# Side-chain swaps in a minibinder for glucose-6-phosphate 1-dehydrogenase

The target is glucose-6-phosphate 1-dehydrogenase from Neognathae.

Target sequence: MGSRASVRGAAGPEPAGAMAGLSRSEVCGLLRQELSRDGAFGEPHAFVIFGASGDLARKKIYPTIWWLFRDGLLPDATFVVGFARTQLTVAQLREQTLPYMKAAPSEQAQLEAFFERQSWVRGQYGDPEAFRRLDAHLRALPGGPRAHRLFYLALPPGVYAPVTRHIRQACMGDGYGGAFG

Starting binder: MRVRIDDDAVIIVFDFRRKDDDGTERVVARLIAYFFRNRNVIVIAIEDRDMSLEDFYEALVEVLLLFFRHARRR

The predicted pose of the binder on its target:
Amino acid sequence: MGSRASVRGAAGPEPAGAMAGLSRSEVCGLLRQELSRDGAFGEPHAFVIFGASGDLARKKIYPTIWWLFRDGLLPDATFVVGFARTQLTVAQLREQTLPYMKAAPSEQAQLEAFFERQSWVRGQYGDPEAFRRLDAHLRALPGGPRAHRLFYLALPPGVYAPVTRHIRQACMGDGYGGAFG
Amino acid sequence: MRVRIDDDAVIIVFDFRRKDDDGTERVVARLIAYFFRNRNVIVIAIEDRDMSLEDFYEALVEVLLLFFRHARRR
Repeated sequence: MGSRASVRGAAGPEPAGAMAGLSRSEVCGLLRQELSRDGAFGEPHAFVIFGASGDLARKKIYPTIWWLFRDGLLPDATFVVGFARTQLTVAQLREQTLPYMKAAPSEQAQLEAFFERQSWVRGQYGDPEAFRRLDAHLRALPGGPRAHRLFYLALPPGVYAPVTRHIRQACMGDGYGGAFG
Repeated sequence: MRVRIDDDAVIIVFDFRRKDDDGTERVVARLIAYFFRNRNVIVIAIEDRDMSLEDFYEALVEVLLLFFRHARRR
């Protein structure tokens, strides 16, 4: 436990501090409002999970993305892409994650729909070619070239900067920079 | 055009805390979010120390809300 990193953190503004004083129900309500506003999420969203074959992804990341999907807290056209050194099929991903997802029998149709949105790219995080393959995969998704992209790094902190540089160089899609105008 | 994480992105750190049975608060995770000038993209990382699934879900809801607002300039 580092004192500067761990307890009361910096006193300055925090994003969680921007949501301070709101209950979970209130934050979920704001998210639902954002998702419904102007049909603006007609553009697809891609959630890319780095380290997707690891324990954090299996036990926490995929189960919570499933809960978000089930609860209607994701855009309608949301796709989830695992990116890891190890190749998994969607069937293998299902087998590895299902014990942690706590899906009820009444939720089986939603669960099937969730897994239909999964895909996989095998690659190493230091390999620029792997990021180009990842970008090509993302572009091939429905509406992929202009999709919003969330990259989730389930990786050791030491690689955040170089991985983020690779993302910046190869994985920003067509909607970045030039579309701001 | 210069590509550096600190120059091209706002880096925001979220500490997630839990109150133990004795009333003590502790950091159970740290989430780091890179908000690029390209609002179509966000990079996040979570340093999970001891986060329950429910806490993790809540953290993701908050991050998604911030991301969608960032993407829409709201």

All structures and binding effects described here are computed, not measured.

## The edge of the sheet and the adjoining helix

The first mutant, N40S with I44W, is predicted to bind worse than the starting binder. Binder N40, in the loop before strand 4, hydrogen-bonds to target H148 and pairs backbones with R149, whereas serine only touches target M172. On strand 4, tryptophan gives up the backbone pairing that I44 makes with target F151 and L153, and the pose shifts. Disrupted strand pairing is a likely cause.

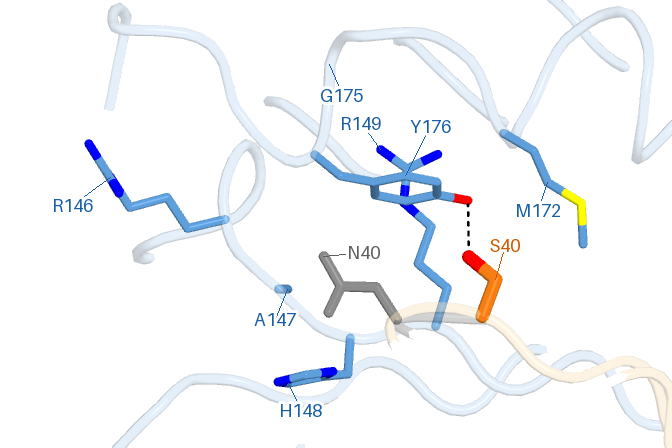
The N40S swap near target H148, R149 and M172, with the old side chain in gray, the new one in orange and target residues in blue. The close-ups each come from a single predicted structure, whose polar contacts are dashed; the text follows the consensus of the predictions, so the two can differ.

With D15N, L65M, L66F and R69I, the modelled interaction gets weaker. On the binder's helix, L65 lies against target M19, L30 and L31, but methionine keeps only L31, and F66 loses target M19. Binder I69 still meets target E34, while N15 on strand 2 grazes target R4. Thinner hydrophobic packing may explain the decline, though the pose also moves.

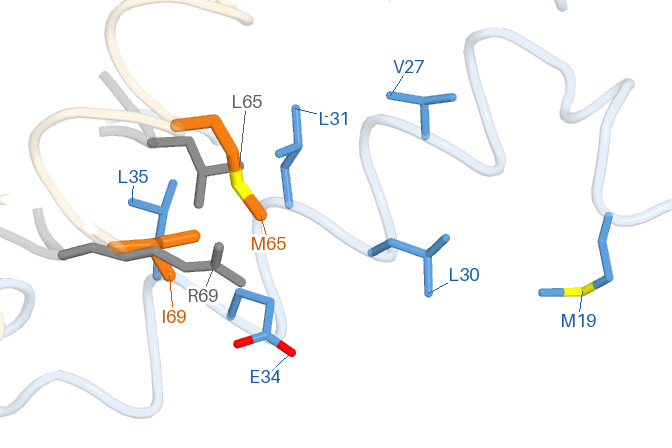
L65M and R69I beside target M19, L30, L31 and E34.

The mutant combining N40H and A71Q comes out behind in the prediction. Histidine stays against target H148 but loses asparagine's hydrogen bond to it and the backbone pairing with target R149. Binder Q71, late in the helix, adds a hydrogen bond to target H45, yet in the shifted pose binder E58 and V61 lose target R24, V27 and C28. Those losses may outweigh the gain.

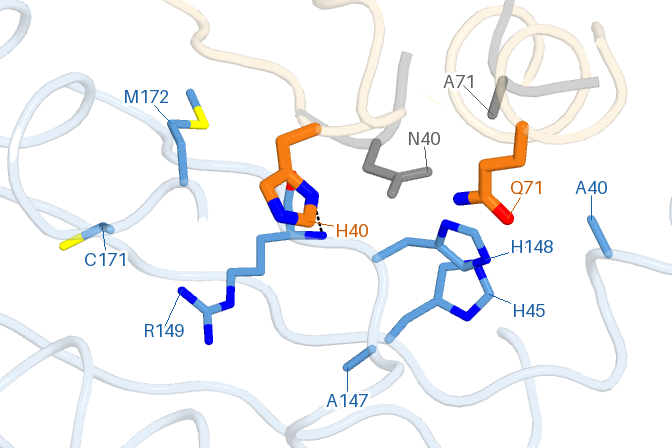
N40H and A71Q with target H45, H148 and R149.

Together, L60Q and L64P are computed to be highly unfavorable. Both helix leucines pack on target L68, and L64 also reaches target L31 and F47. Glutamine offers a hydrogen bond to target Y152, but proline makes no steady contact and the pose changes. Proline tends to break helices and glutamine puts polarity in a greasy patch, so either could be responsible.

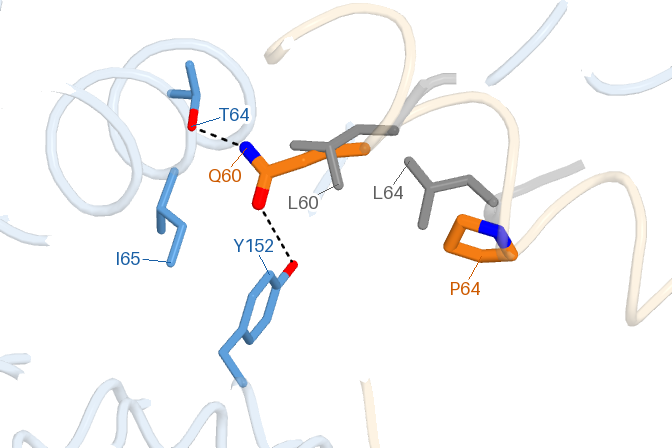
L64P and L60Q near target T64, I65 and Y152, with the old binder laid onto the new pose.

The pair I42A and Y57K is predicted to bind better and becomes the running best. On strand 4, alanine loses contact with target L150 but preserves the backbone bonds to R149 and F151. On the helix, lysine keeps tyrosine's packing on target T64 and W67, forfeits L68 and a hydrogen bond to D71, and approaches the like charge of R24. These local changes do not explain the gain. Binder I46, however, now pairs backbones with target L153, so reduced bulk may let the strand settle more fully.

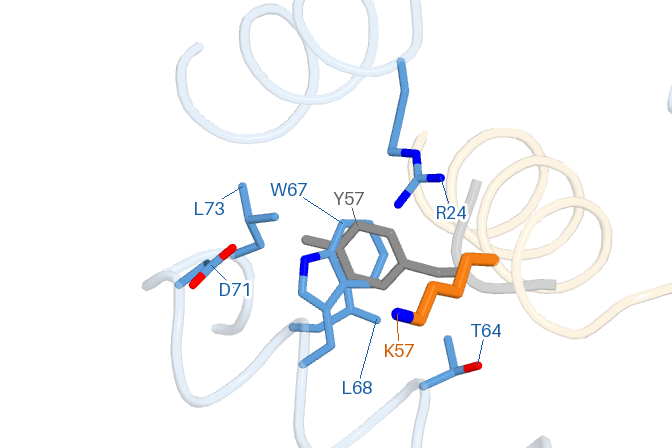
Y57K among target R24, T64, W67 and D71.

## The loop before strand 4 and the ends of the helix

Adding R39G and L66E to the new running best weakens the modelled interaction. Binder R39 rests on target M172, whereas glycine only brushes target H148, and neighboring binder N40 loses hydrogen bonds to the target backbone at R146 and A147. On the helix, E66 gains contact with target M19, apparently too little to offset a looser loop.

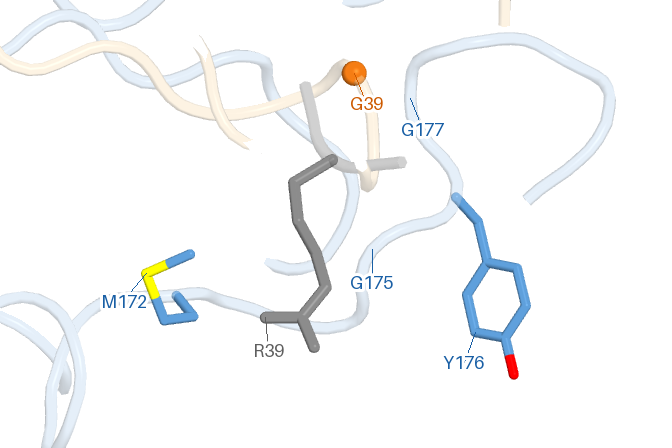
R39G near target M172, G175 and Y176.

A mutant carrying R39G, V41I, A45L and F68E falls far behind in the prediction. Glycine again leaves target M172. Strand 4 sits differently in the shifted pose: I41 takes up backbone pairing with target R149 and F151, and L45 meets target L56 instead of L153 and Y160. On the helix, glutamate hydrogen-bonds to target H45 but abandons phenylalanine's packing on L31, F47 and P75. A displaced strand and a charge in a hydrophobic pocket are both plausible costs.

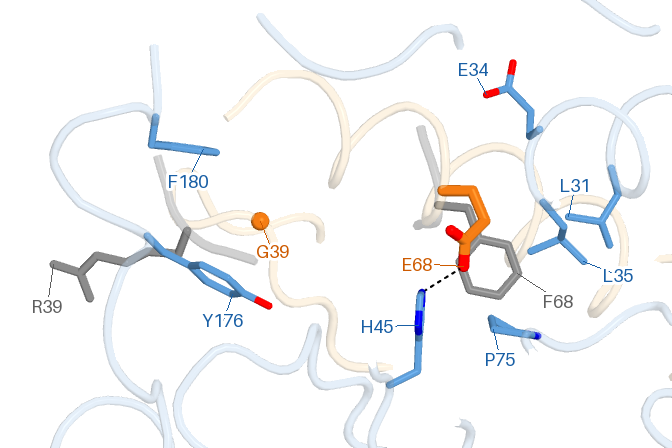
F68E and R39G with target L31, L35, H45 and Y176.

With F68Y and A71R, the modelled interaction gets stronger, and this mutant takes over as the running best. Tyrosine loses target F47 and P75 but keeps a ring against L31 and L35 while hydrogen-bonding to H45. Arginine retains alanine's contact with target H148 and reaches E43 to form a salt bridge. Both seem suited to the pocket's polar rim, although their contributions cannot be separated.

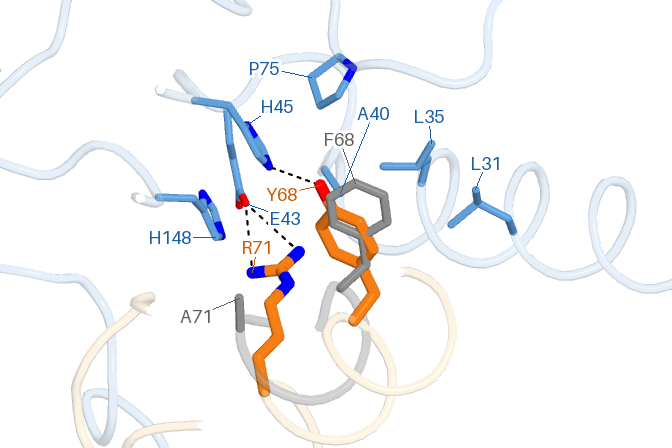
F68Y and A71R with target L31, L35, E43, H45 and H148.

R39G paired with V41I is predicted to bind much worse. Isoleucine keeps valine's contacts with target F151 and M172 and adds R149, while glycine gives up target M172 and binder N40 loses target Y176. The recurring decline with G39 points to the missing arginine, though crowding at position 41 may contribute.

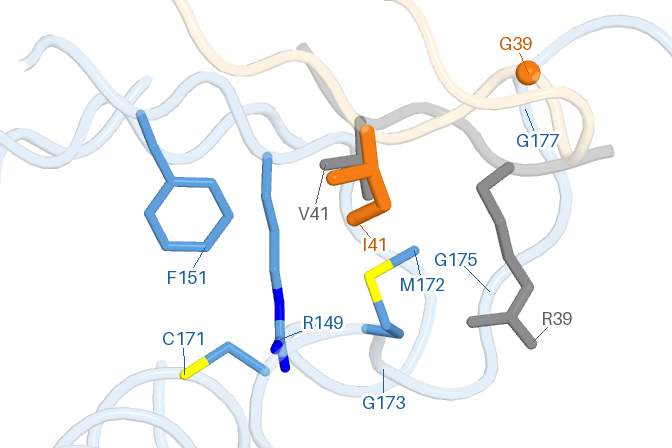
V41I and R39G near target R149, F151 and M172.

The computed effect of R39D with L53K is strongly unfavorable. Short, acidic aspartate does not maintain arginine's packing on target M172. Early in the binder's helix, L53 lies on target K60 and P63, whereas lysine scarcely reaches target K59 and Y100. Lost packing at both sites, perhaps with repulsion between lysines, appears to outweigh a new salt bridge from binder R71 to target D38.

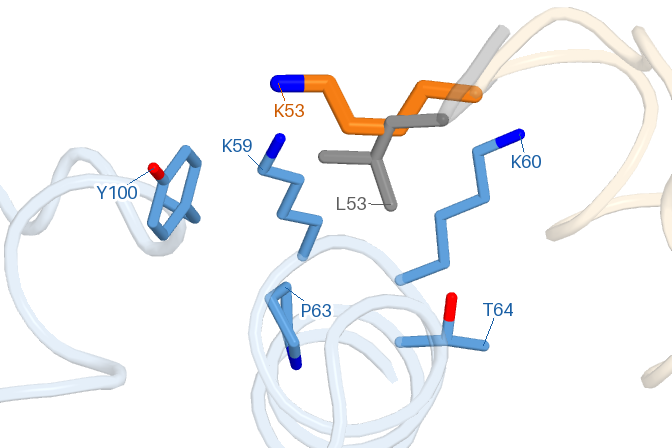
L53K beside target K59, K60, P63 and Y100.

Combining M1W, N38T, E62Y and R72W makes the modelled interaction much weaker. The binder's first residue loses its packing on target P15 and A16, and T38 makes only glancing contact around target Y176. On the helix, Y62 keeps target M19 and adds E14, but W72 trades arginine's salt bridge with target E34 for contact with A40. That lost charge pair is one possible cause.

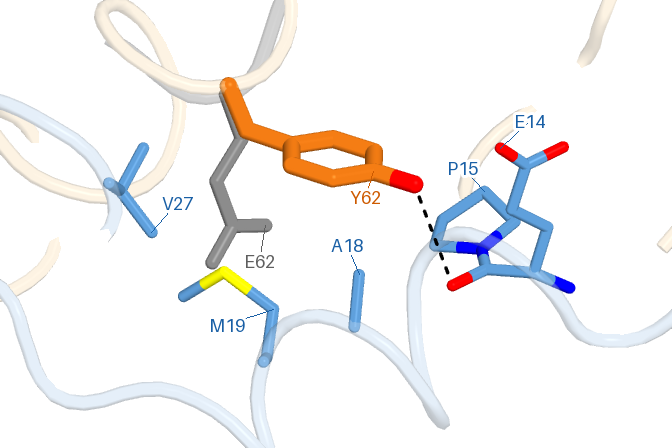
E62Y near target E14, P15 and M19.

## Strand 4 and the surrounding faces

A45F with D48V leaves predicted binding about the same, so the running best stands. Phenylalanine meets the same target residues as alanine, L153 and Y160, while binder I32 loses Y160. Valine keeps target L56 but lacks aspartate's salt bridge to K60. Either that bridge matters little or the larger ring compensates.

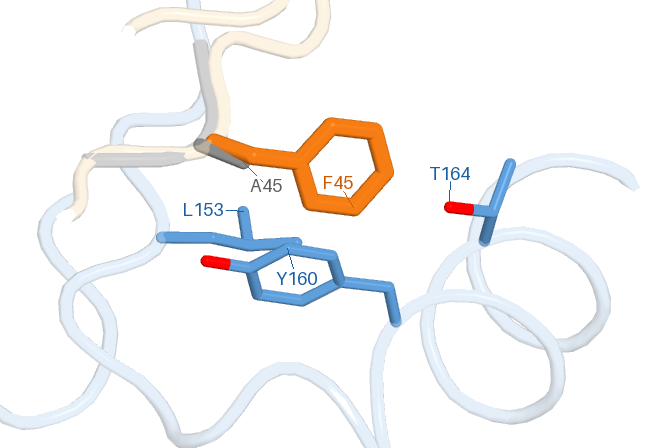
A45F with target L153, Y160 and T164.

The mutant with R18Y, R37K, L65I and F67Y comes out ahead in the prediction and becomes the running best. On strand 2, tyrosine packs on target G12 and P13, where arginine had no steady partner. Binder loop position 37 remains out of contact. On the helix, I65 keeps target M19 and L30 and exchanges E34 for the more hydrophobic L31. Binder Y67 preserves the ring's packing on target L150 and adds a hydrogen bond to H148. The gain may be shared among these new contacts.

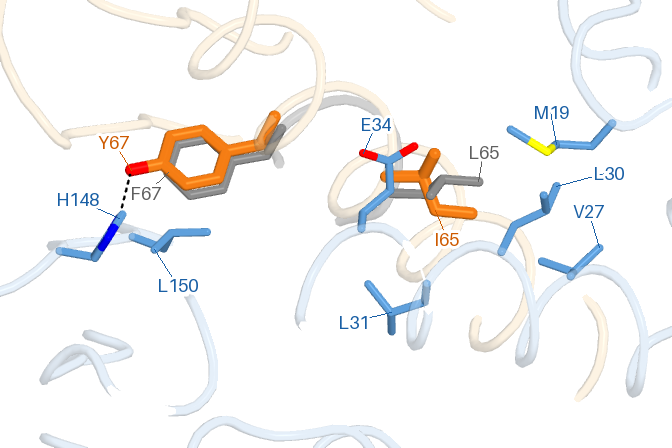
L65I and F67Y with target M19, L30, L31, H148 and L150.

For F35L with I44V, the modelled interaction hardly changes, and neither swap is kept. Position 35, on strand 3, has no steady target contact in either form. Valine, branched like isoleucine, preserves the backbone bonds to target F151 and L153 and the packing on Y152, which probably explains the tolerance.

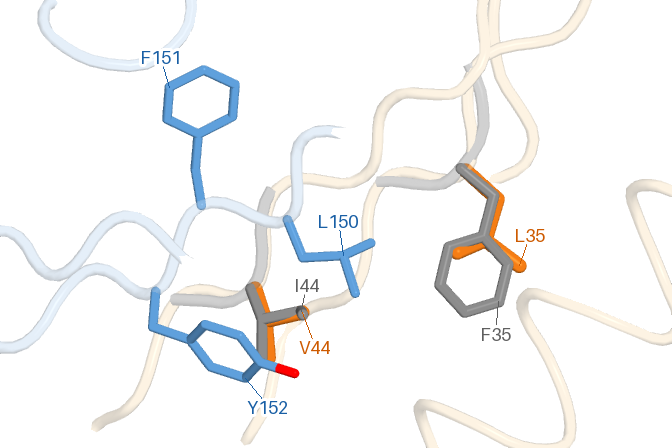
I44V and F35L, with target L150, F151 and Y152.

A42Y together with R74K is predicted to bind far worse. Tyrosine keeps alanine's backbone pairing and its contact with target L150, but binder V43 loses target I167 and binder E47 loses its backbone hydrogen bond to target Y160. At the binder's tail, lysine drops arginine's contact with target Y176. Crowding at position 42 would fit the earlier result with alanine, though it is not isolated here.

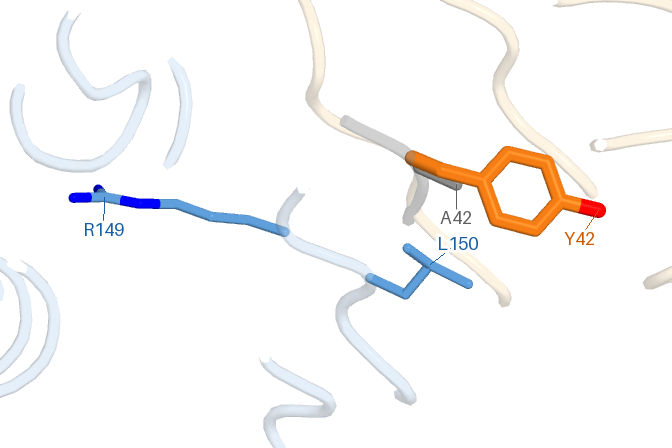
A42Y beside target R149 and L150.

The swaps F36M and N40D come out roughly level in the prediction and are not carried forward. On strand 3, methionine covers target R168 and M172 as phenylalanine does. Aspartate loses target Y176 but keeps H148 and the backbone pairing with R149. Unlike serine or histidine, it closely matches asparagine's shape, which may be what this loop needs.

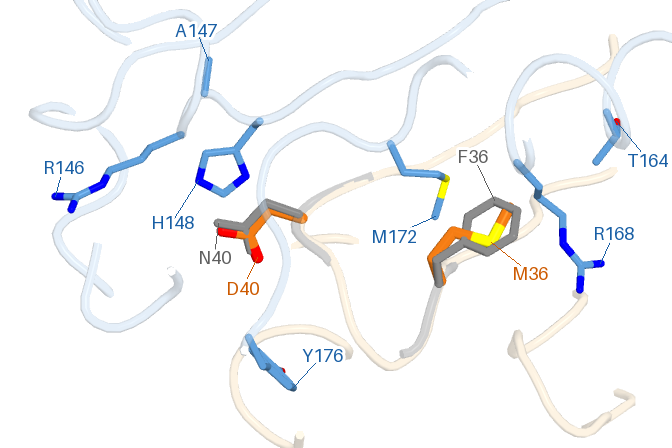
N40D and F36M near target H148, R168, M172 and Y176.

I44A with E54Y is computed to be very unfavorable. Alanine retains the backbone bonds but no longer reaches target Y152, and tyrosine removes the helix's salt bridge from E54 to target R24. The pose shifts, and binder A42, A45 and I46 each lose some packing. Backbone pairing alone may be insufficient to hold the strand in place.

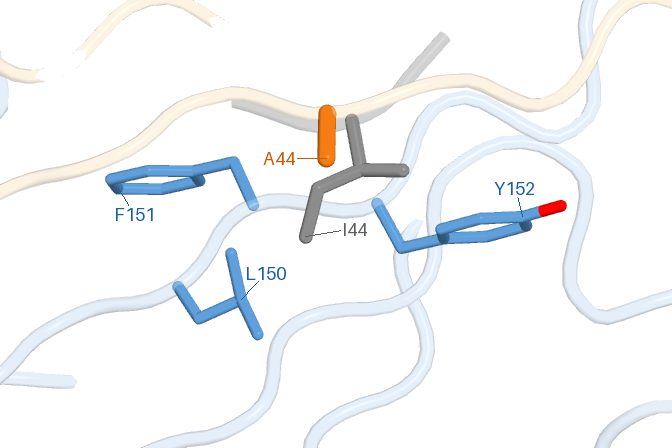
I44A with target L150, F151 and Y152.

## The complete interface

The overall best design carries R18Y, R37K, I42A, Y57K, L65I, F67Y, F68Y and A71R. It is predicted to bind far better than the starting binder, with a confidently modelled interface.

Final binder: MRVRIDDDAVIIVFDFRYKDDDGTERVVARLIAYFFKNRNVAVIAIEDRDMSLEDFKEALVEVLILYYRHRRRR

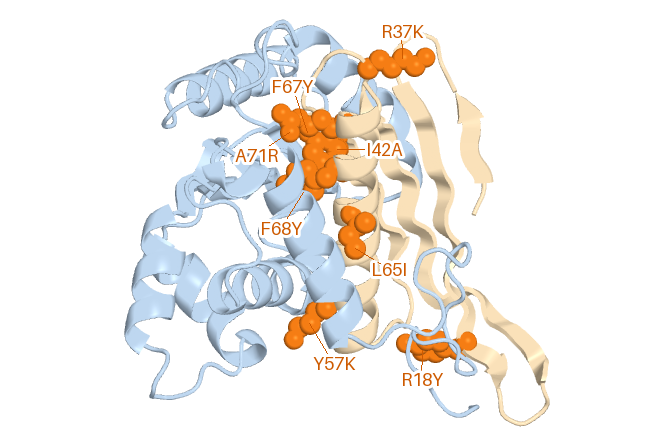
The whole final complex, with the target in pale blue, the binder in pale orange and side chains that differ from the start as orange spheres.

The predictions favor a binder strand that pairs with the target backbone at R149, F151 and L153, with a small residue at binder position 42 and isoleucine or valine at 44 against target Y152. The preceding loop does best with arginine at 39, on target M172, and asparagine or aspartate at 40.

On the binder's helix, the predictions favor hydrophobic side chains at 53, 60, 64 and 65, facing target P63, Y152, L31 and M19. Tyrosines at 67 and 68 combine packing with hydrogen bonds to target H148 and H45. Charged residues suit the margins, where binder E54, R71 and R72 meet target R24, E43 and E34.

Because the swaps always come in groups, individual effects remain inferences. The predictions argue against proline within the helix, charge at 53 or 68, glycine or aspartate at 39, a bulky ring at 42, and either tryptophan or alanine at 44.